Redesigning an Antibody Fv Against a SmpA/OmlA Domain Protein

The target was a lipoprotein SmpA/OmlA domain-containing protein from an Omnitrophica bacterium. The site covered several strands and adjoining loops toward the C-terminal end of the sequence used.

Target sequence: MRRTLLIGLAVMCVAGCQTSKPLHVAAKDVRTAYVRQNPQLESPVKRAIRGGRVIPGMSKDDVEASWGEPYLRGGSRWEYRGWRNIYILFSGDRVTSVNFYSNL

Starting Fv: VH: QVQLVESGGGLVKPGGSLRLSCAASGFTFSNAFMSWVRQAPGKGLEWVGRIFPKKIESTTDYAAPVKGRFTFSRDDSKNTLYLQMSSLKTEDTALYYCTTNGGSDPDKDYALAYWGQGTLVTVSS VL: DIQMTQSPSSLSASVGDRVTITCRASQSIRDGLNWYQQKPGKAPKFLIYAANILQGGVPSRFRGSGSGTDFTLTISSLQPEDFATYYCQQYASEVWTFGQGTKVEIK

Co-folded model of the target and the binder:
């Protein structure tokens, strides 16, 4: 999937363009079911998964429940394609940072 | 215009160490992915590794033959990429190129878009 | 590591010929493939990314195609400046690899 279409859309972008998410996140019913099945999750994590977001402290399972299959699954770094390349860094099973490539 | 100038190559004995530098200009260095690629005389291209931008915590990936022996670092204040080589072997003899994606196009995060002219490393007893 | 195998290793062609170079990956790399041109004594030149997108300034006679494991670089009408060695390179994994190269020589 090429960011050339995203760059073109950015020039013509309207309200609702998402630069902090992949082009495709997990389906809403999948995210909702996951949160329902995991009531022990902290409230910020539940809100992030429901909204198709990733934040520090999420497990690898939490990330996959929110964003689905990564473009590249490394041991300590997952990569997603979106408006920009998104690099999730892990320490063990936990997200330490979510990084977006900057064009400047 | 993008410029990459490698230095620090030379003759070294097996088991020795050498530090290569790549001075960069003409782009926002701190946004750029940087790589080393080597080419043994008369042979093809071999990717050595890469170092990510500081925003992505300057993480690194290395090719298997050099992992544990080579270390990349970057100094964004000096626009300079470094390659520290140790435990050098004769098979490390090559022209070492500094390469970059240029940092300006997200579709090219994975591109070796700009190349220096290389610095020669000869590992010989 | 993902192994990249180019075919042929070398070929001879005349100006005006259509030239086809193939690159095969040992496992699927989706569209994660770049092409490079290298002339003797020169640094490589970046030609194509994402399997089929031409870098700016690259002549339109160059075309990339394929996905998955099988990829092709085509030069529709070979010019004198196109005699060089061509490399494919995958970026679908944390460790990147080049093909062994294809040398295009004057017939």
């Amino acid at each position: 999937m090429r960011r050339t279409l995203l760059i073109g859309l950015a020039v013509m972008c309207v309200a609702g363009c998402q630069t902090s998410k992949p082009l495709h996140v997990a389906a809403k019913d999948v995210r909702t079911a996951y949160v329902r099945q995991n009531p022990q999750l902290e409230s910020p994590v539940k809100r992030a998964i429901r909204g198709g977001r990733v934040i520090p402290g999420m497990s690898k399972d939490d990330v996959e429940a929110s964003w689905g299959e990564p473009y590249l699954r490394g041991g300590s770094r997952w990569e997603y394609r979106g408006w920009r390349n998104i690099y999730i860094l892990f320490s063990g099973d936990r997200v330490t940072s979510v990084n977006f490539y900057s064009n400047l | 215009q993008v410029q990459l100038v490698e230095s620090g190559g030379g003759l070294v004995k097996p088991g020795g160490s050498l530090r290569l530098s790549c001075a960069a200009s003409g782009f926002t260095f701190s946004n750029a992915f940087m790589s080393w690629v080597r080419q043994a005389p008369g042979k093809g291209l071999e990717w050595v590794g890469r170092i990510f931008p500081k925003k992505i915590e300057s993480t690194t990936d290395y090719a298997a033959p050099v992992k544990g022996r080579f270390t990349f670092s970057r100094d964004d204040s000096k626009n300079t990429l470094y390659l520290q080589m140790s435990s050098l072997k004769t098979e490390d003899t090559a022209l070492y190129y500094c390469t970059t994606n240029g940092g300006s196009d997200p579709d090219k995060d994975y591109a070796l878009a700009y190349w220096g002219q290389g610095t020669l490393v000869t590992v010989s007893s | 590591d993902i192994q990249m195998t180019q075919s042929p290793s070398s070929l001879s062609a005349s100006v005006g010929d259509r030239v086809t170079i193939t690159c095969r990956a040992s496992q699927s790399i989706r569209d994660g493939l770049n092409w490079y041109q290298q002339k003797p004594g020169k640094a490589p030149k970046f030609l194509i990314y994402a399997a089929n997108i031409l870098q700016g300034g690259v002549p339109s006679r160059f075309r990339g195609s394929g996905s998955g494991t099988d990829f092709t670089l085509t030069i529709s009408s070979l010019q004198p400046e196109d005699f060089a060695t061509y490399y494919c390179q995958q970026y679908a994994s944390e460790v990147w690899t080049f093909g062994q190269g294809t040398k295009v020589e004057i017939k």

All structures and outcomes described here were computed, not measured. Numbering is sequential along each chain; binder residues are marked VH or VL, and unmarked residues belong to the target.

In the starting model, VH F33, VH F52, VH P53 and VH I56 gathered around target Y87 and Y101. VH D61 and VL E94 formed salt bridges with target R77.

With VH P106->I, the first design was predicted to bind much as before. Proline in this CDR-H3 position had rested against target N103, whereas isoleucine lay against N85. The replacement was not kept.

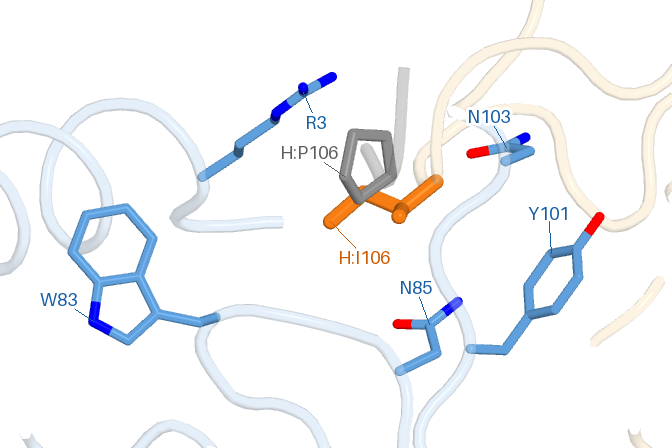
VH P106->I is shown with the old side chain in gray, the new one in orange, and target residues including N85, Y101 and N103 in blue. Throughout, dashed lines are the polar contacts of just the one model drawn; the discussion ignores those that don't recur across predictions.

Binding was modelled for VH N31->G/VH Y110->F/VL D31->G/VL S93->V, which together neither helped nor hurt. Glycine at VH 31 preserved the backbone hydrogen bond to Y101. Without its hydroxyl, the VH 110 ring lost its hydrogen bond to E79 and settled against R81, N85 and Y87. The VL positions had little contact before or after.

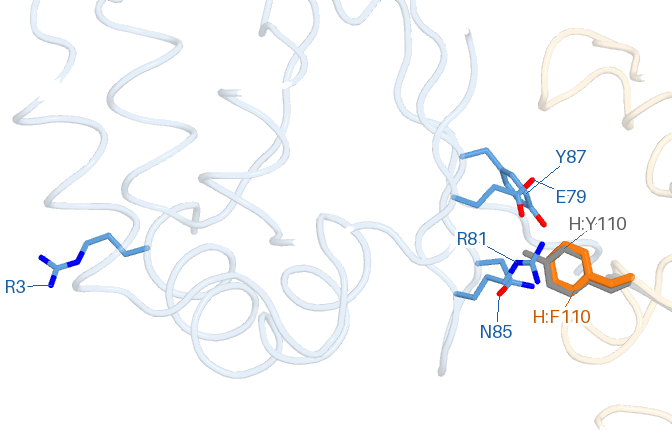
VH Y110->F is shown with target E79, R81, N85 and Y87.

In essence, VH N31->D left predicted binding where it was. This CDR-H1 residue bonded to Y101 through its backbone, which aspartate could do as readily as asparagine.

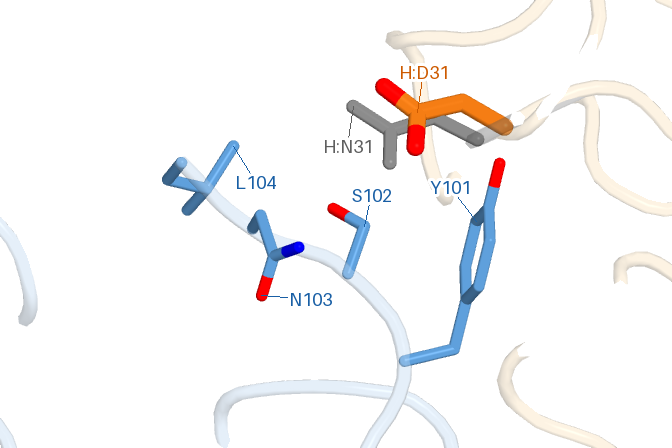
VH N31->D is shown with target Y101, S102 and N103.

For the design bearing VL S93->F, computed affinity roughly matched the running best. Serine in CDR-L3 had only grazed L72, and the much larger phenylalanine did no more.

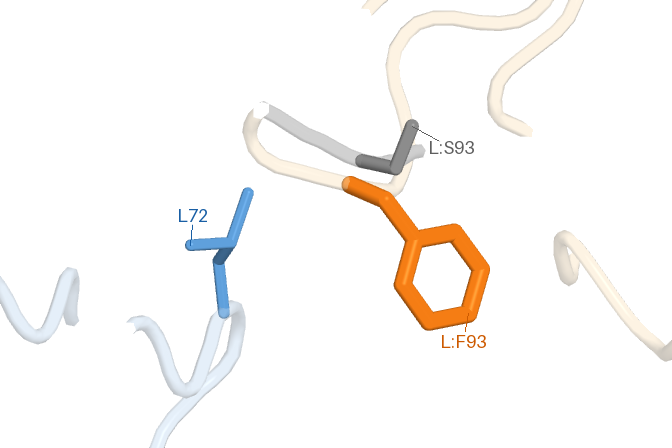
VL S93->F is shown with target L72.

Carrying VH F33->N/VL D31->T/VL A50->L/VL S93->N, the binder was predicted to bind less well than the running best. It could not be placed reliably, so its new contacts were unknown. VH F33 had packed against Y87 and Y101, while the VL positions had scarcely met the target. Loss of the aromatic ring was thus a plausible cause, although it was not tested alone.

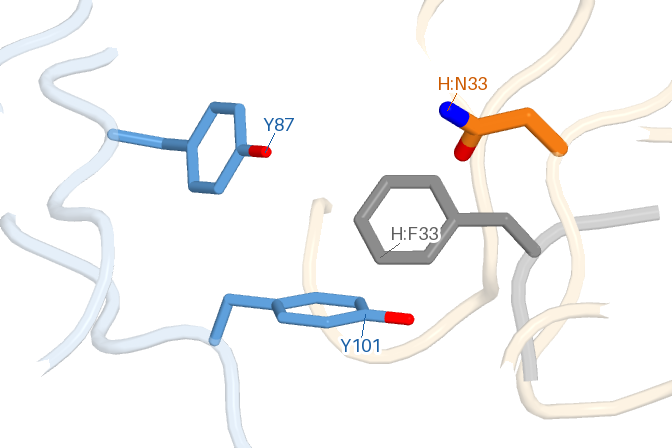
VH F33->N is shown with target Y87 and Y101.

For VH S104->N, the prediction was essentially unchanged binding. Both residues hydrogen-bonded to N103 through the main chain, which probably explained the tolerance.

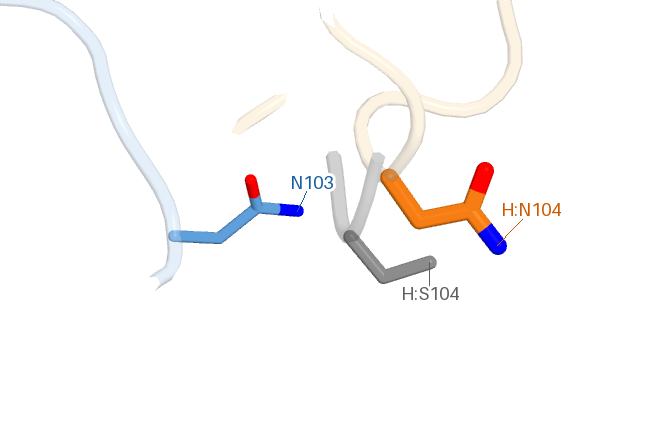
VH S104->N is shown with target N103.

With VH I56->W, the binder was expected to bind far less avidly. Isoleucine in CDR-H2 had fitted against Y87 and N99, and the tryptophan design yielded no trustworthy complex. The bulky indole may have been too large for that space.

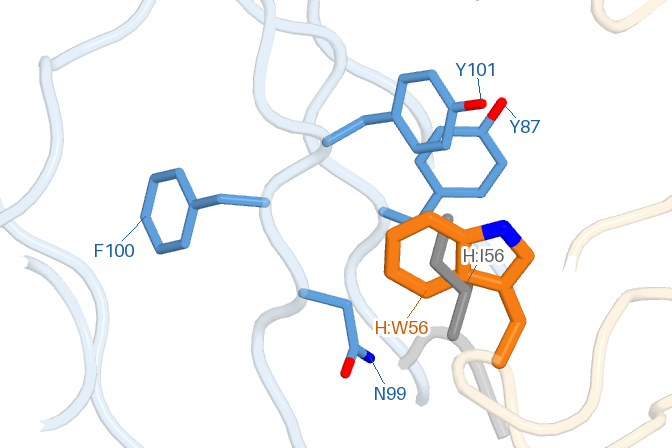
VH I56->W is shown with target Y87, N99, F100 and Y101.

Binding was computed for VL G32->N, which made little difference. Glycine in CDR-L1 had no lasting contact, while asparagine hydrogen-bonded to Y71. Such a bond may only repay the cost of displacing water.

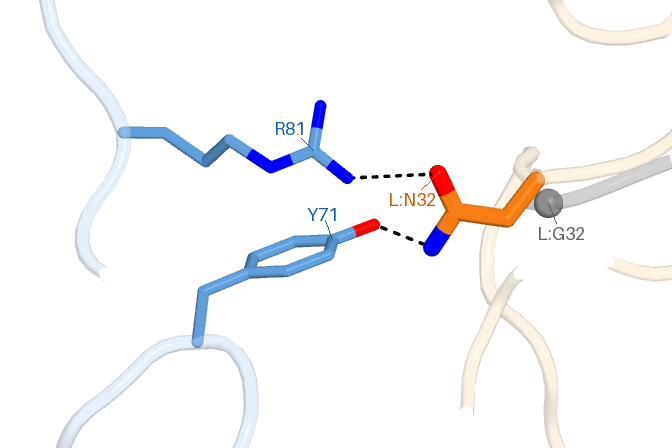
VL G32->N is shown with target Y71 and R81.

On balance, VL A92->F moved predicted binding neither up nor down. Alanine had brushed L72, whereas phenylalanine packed against Y71. VH Y110 also gained a hydrogen bond to R81, and VL E94 met L72. The added contacts brought no evident benefit, and the starting Fv remained the running best.

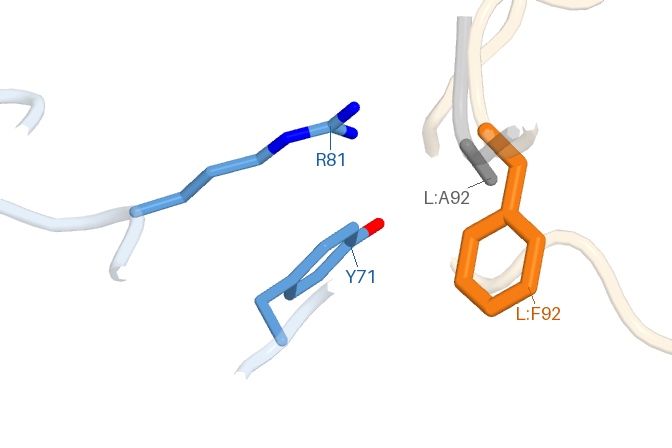
VL A92->F is shown with target Y71 and R81.

For the design bearing VH D109->T, predicted affinity rose above the running best. Aspartate had hydrogen-bonded to N85 and Y87 and leaned on Y101; threonine kept only the Y101 packing. Removing water from a carboxylate is costly, so a neutral side chain may have suited this aromatic patch better. The replacement was carried forward.

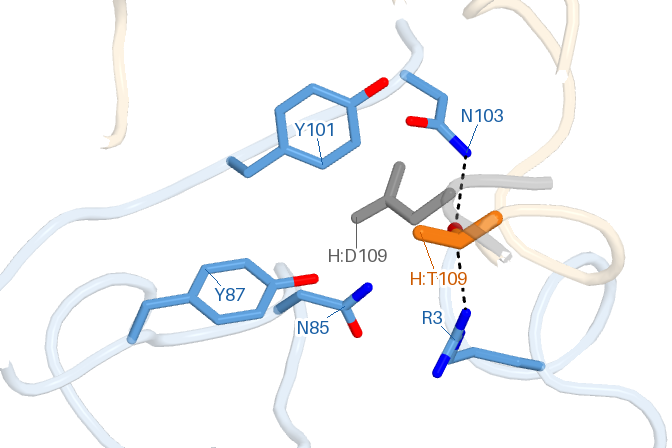
VH D109->T is shown with target N85, Y87 and Y101.

Carrying VH P106->I on this new background, the binder improved in predicted binding. Proline now barely reached N103, whereas isoleucine packed against R3, R84 and N85. Because the same replacement had been neutral earlier, its benefit appeared to depend on VH T109, perhaps through a change in how CDR-H3 sat. This design became the running best.

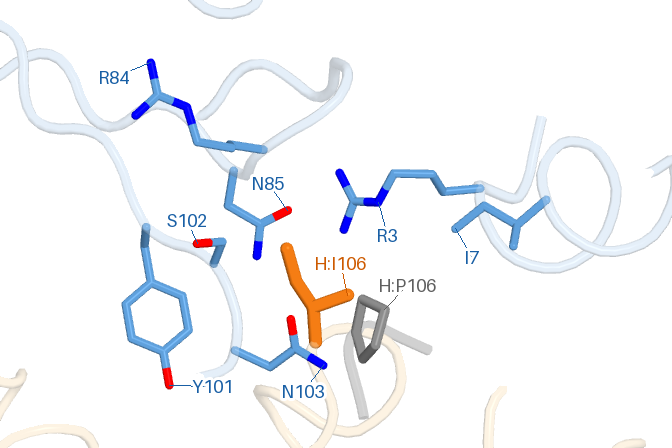
VH P106->I is shown with target R3, R84, N85 and N103.

For VH N31->Y/VH F52->E/VH S104->H/VL S93->I, the prediction was greatly weakened binding. No dependable arrangement of the complex emerged. VH F52 had lain against R77 and Y87, and exchanging its ring for a charge was a likely liability. The other positions had tolerated different replacements, but larger residues could also have disturbed the backbone bonds from VH 31 to Y101 and VH 104 to N103.

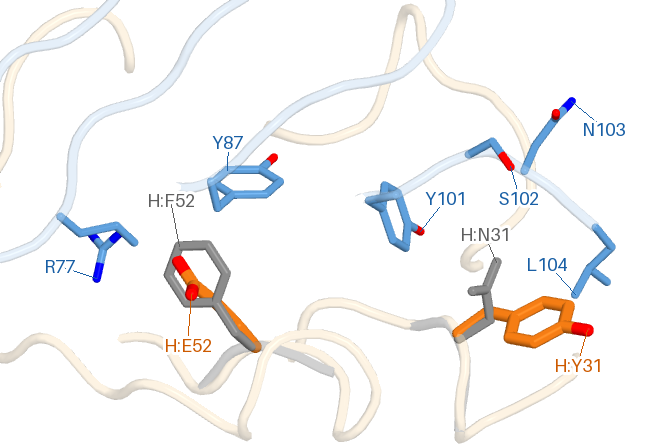
VH N31->Y/VH F52->E is shown laid onto the earlier design's pose, with target R77, Y87, Y101 and N103.

With VH K55->Q/VL G32->A/VL Y91->F/VL W96->S, the binder was expected to bind more avidly. Glutamine kept lysine's packing against Y101 and added a hydrogen bond to the S102 backbone. VL F91 came lightly against Y71 and L72, while VL 32 and VL 96 still lacked persistent contacts. Elsewhere, VH E57 gained packing and a hydrogen bond with N99, and VH N31 met N103, although CDR-H3 lost contacts with T4 and R84 and the bond from VH T109 to N85. No single replacement could be credited, and all four were carried forward.

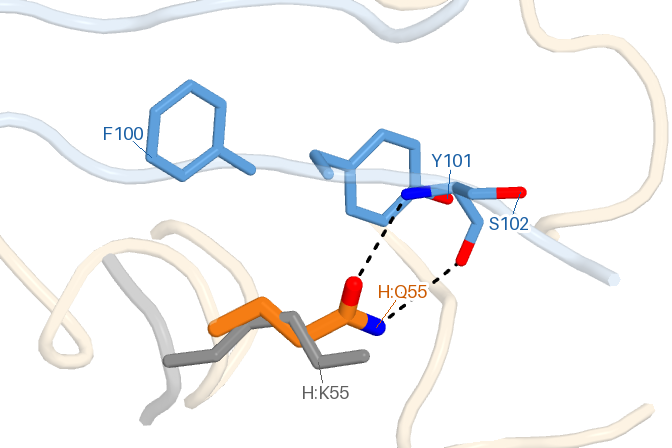
VH K55->Q is shown with target F100, Y101 and S102.

Binding was modelled again for VH N31->D, which this time hurt it. The backbone bond to Y101 survived, but asparagine's newly acquired packing against N103 did not. VH Q55 also let go of Y101 and S102, and VH E57 lost its bond to N99. New contacts from VH T59 and VH T109 apparently did not compensate. The once neutral replacement seemed to undo the preceding gains.

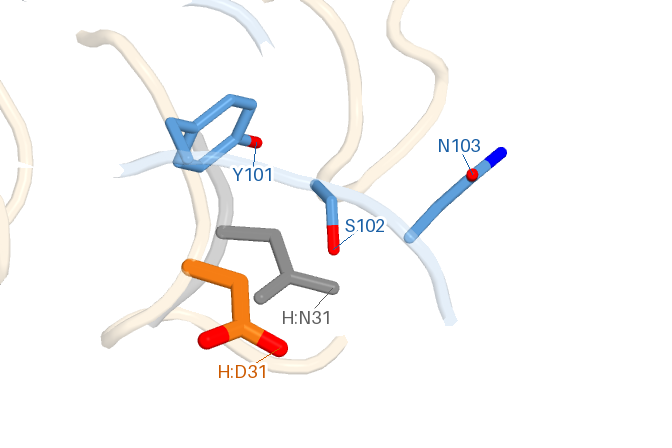
VH N31->D is shown beside target Y101, S102 and N103.

Taken together, VH F52->E/VH S104->K/VH D107->P/VL E94->F pushed predicted binding sharply downward. VH E52 formed a salt bridge with R77 in place of the ring's packing against R77 and Y87. VH K104 lost the backbone bond to N103, and VH P107 lost a faint contact with R81. VL F94 spread over a patch including L72, R77 and Y87 but surrendered hydrogen bonds to S76 and the R77 backbone. Bonds from VH E57 to S97 and N99 also disappeared. Blame could not be apportioned, although both designs containing VH F52->E fared very poorly.

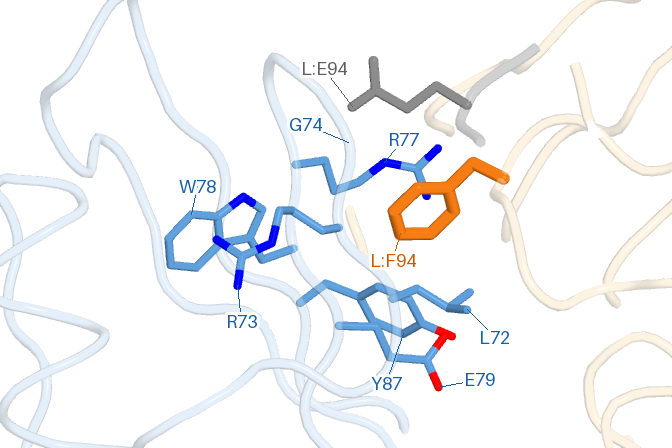
VL E94->F is shown with target L72, R73, G74, R77, W78 and Y87.

For the design bearing VL A92->R, computed affinity fell below the running best. Alanine had skimmed L72 and R73, while arginine hydrogen-bonded to the Y71 backbone. VH T59 and VH T109 gained contacts, but VH E57 left N99 and VH I106 lost its backbone bond to N85. Since phenylalanine had been tolerated here on an earlier background, a shift of the interface seemed a better explanation than size alone.

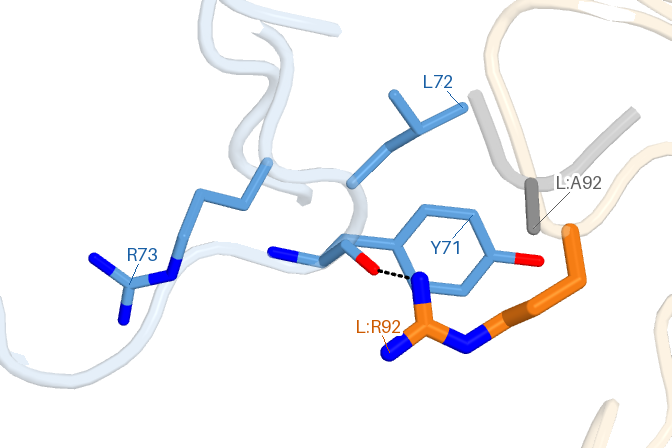
VL A92->R is shown with target Y71, L72 and R73.

The best design overall carried VH K55->Q/VH P106->I/VH D109->T/VL G32->A/VL Y91->F/VL W96->S. It was predicted to bind far better than the starting Fv, and its interface was modelled with confidence.

Final Fv: VH: QVQLVESGGGLVKPGGSLRLSCAASGFTFSNAFMSWVRQAPGKGLEWVGRIFPKQIESTTDYAAPVKGRFTFSRDDSKNTLYLQMSSLKTEDTALYYCTTNGGSDIDKTYALAYWGQGTLVTVSS VL: DIQMTQSPSSLSASVGDRVTITCRASQSIRDALNWYQQKPGKAPKFLIYAANILQGGVPSRFRGSGSGTDFTLTISSLQPEDFATYYCQQFASEVSTFGQGTKVEIK

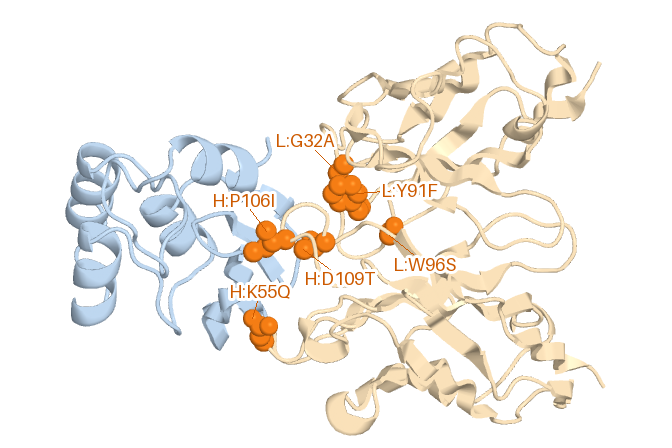
The final complex is shown with the target in pale blue, the binder in pale orange, and side chains that differ from the start as orange spheres.

The predictions favored a binder that covered target Y87 and Y101 with fitted nonpolar side chains: phenylalanine at VH 33 and VH 52, and isoleucine at VH 56. In CDR-H3 they favored small, neutral threonine at VH 109 and, with it, hydrophobic isoleucine at VH 106. Polar contacts surrounded this core, with VH Q55 bonding to the S102 backbone, VH E57 to S97 and N99, VH D61 to R77, and VL E94 to S76. The VH E57 bond to N99 was missing from every later, weaker design, though its contribution was never isolated.

The predictions argued against tryptophan at VH 56 and, in the final background, aspartate at VH 31 or arginine at VL 92. Less directly, they discouraged polar replacements of the rings at VH 33 and VH 52. Single VL replacements that added contact with target Y71 brought no predicted gain.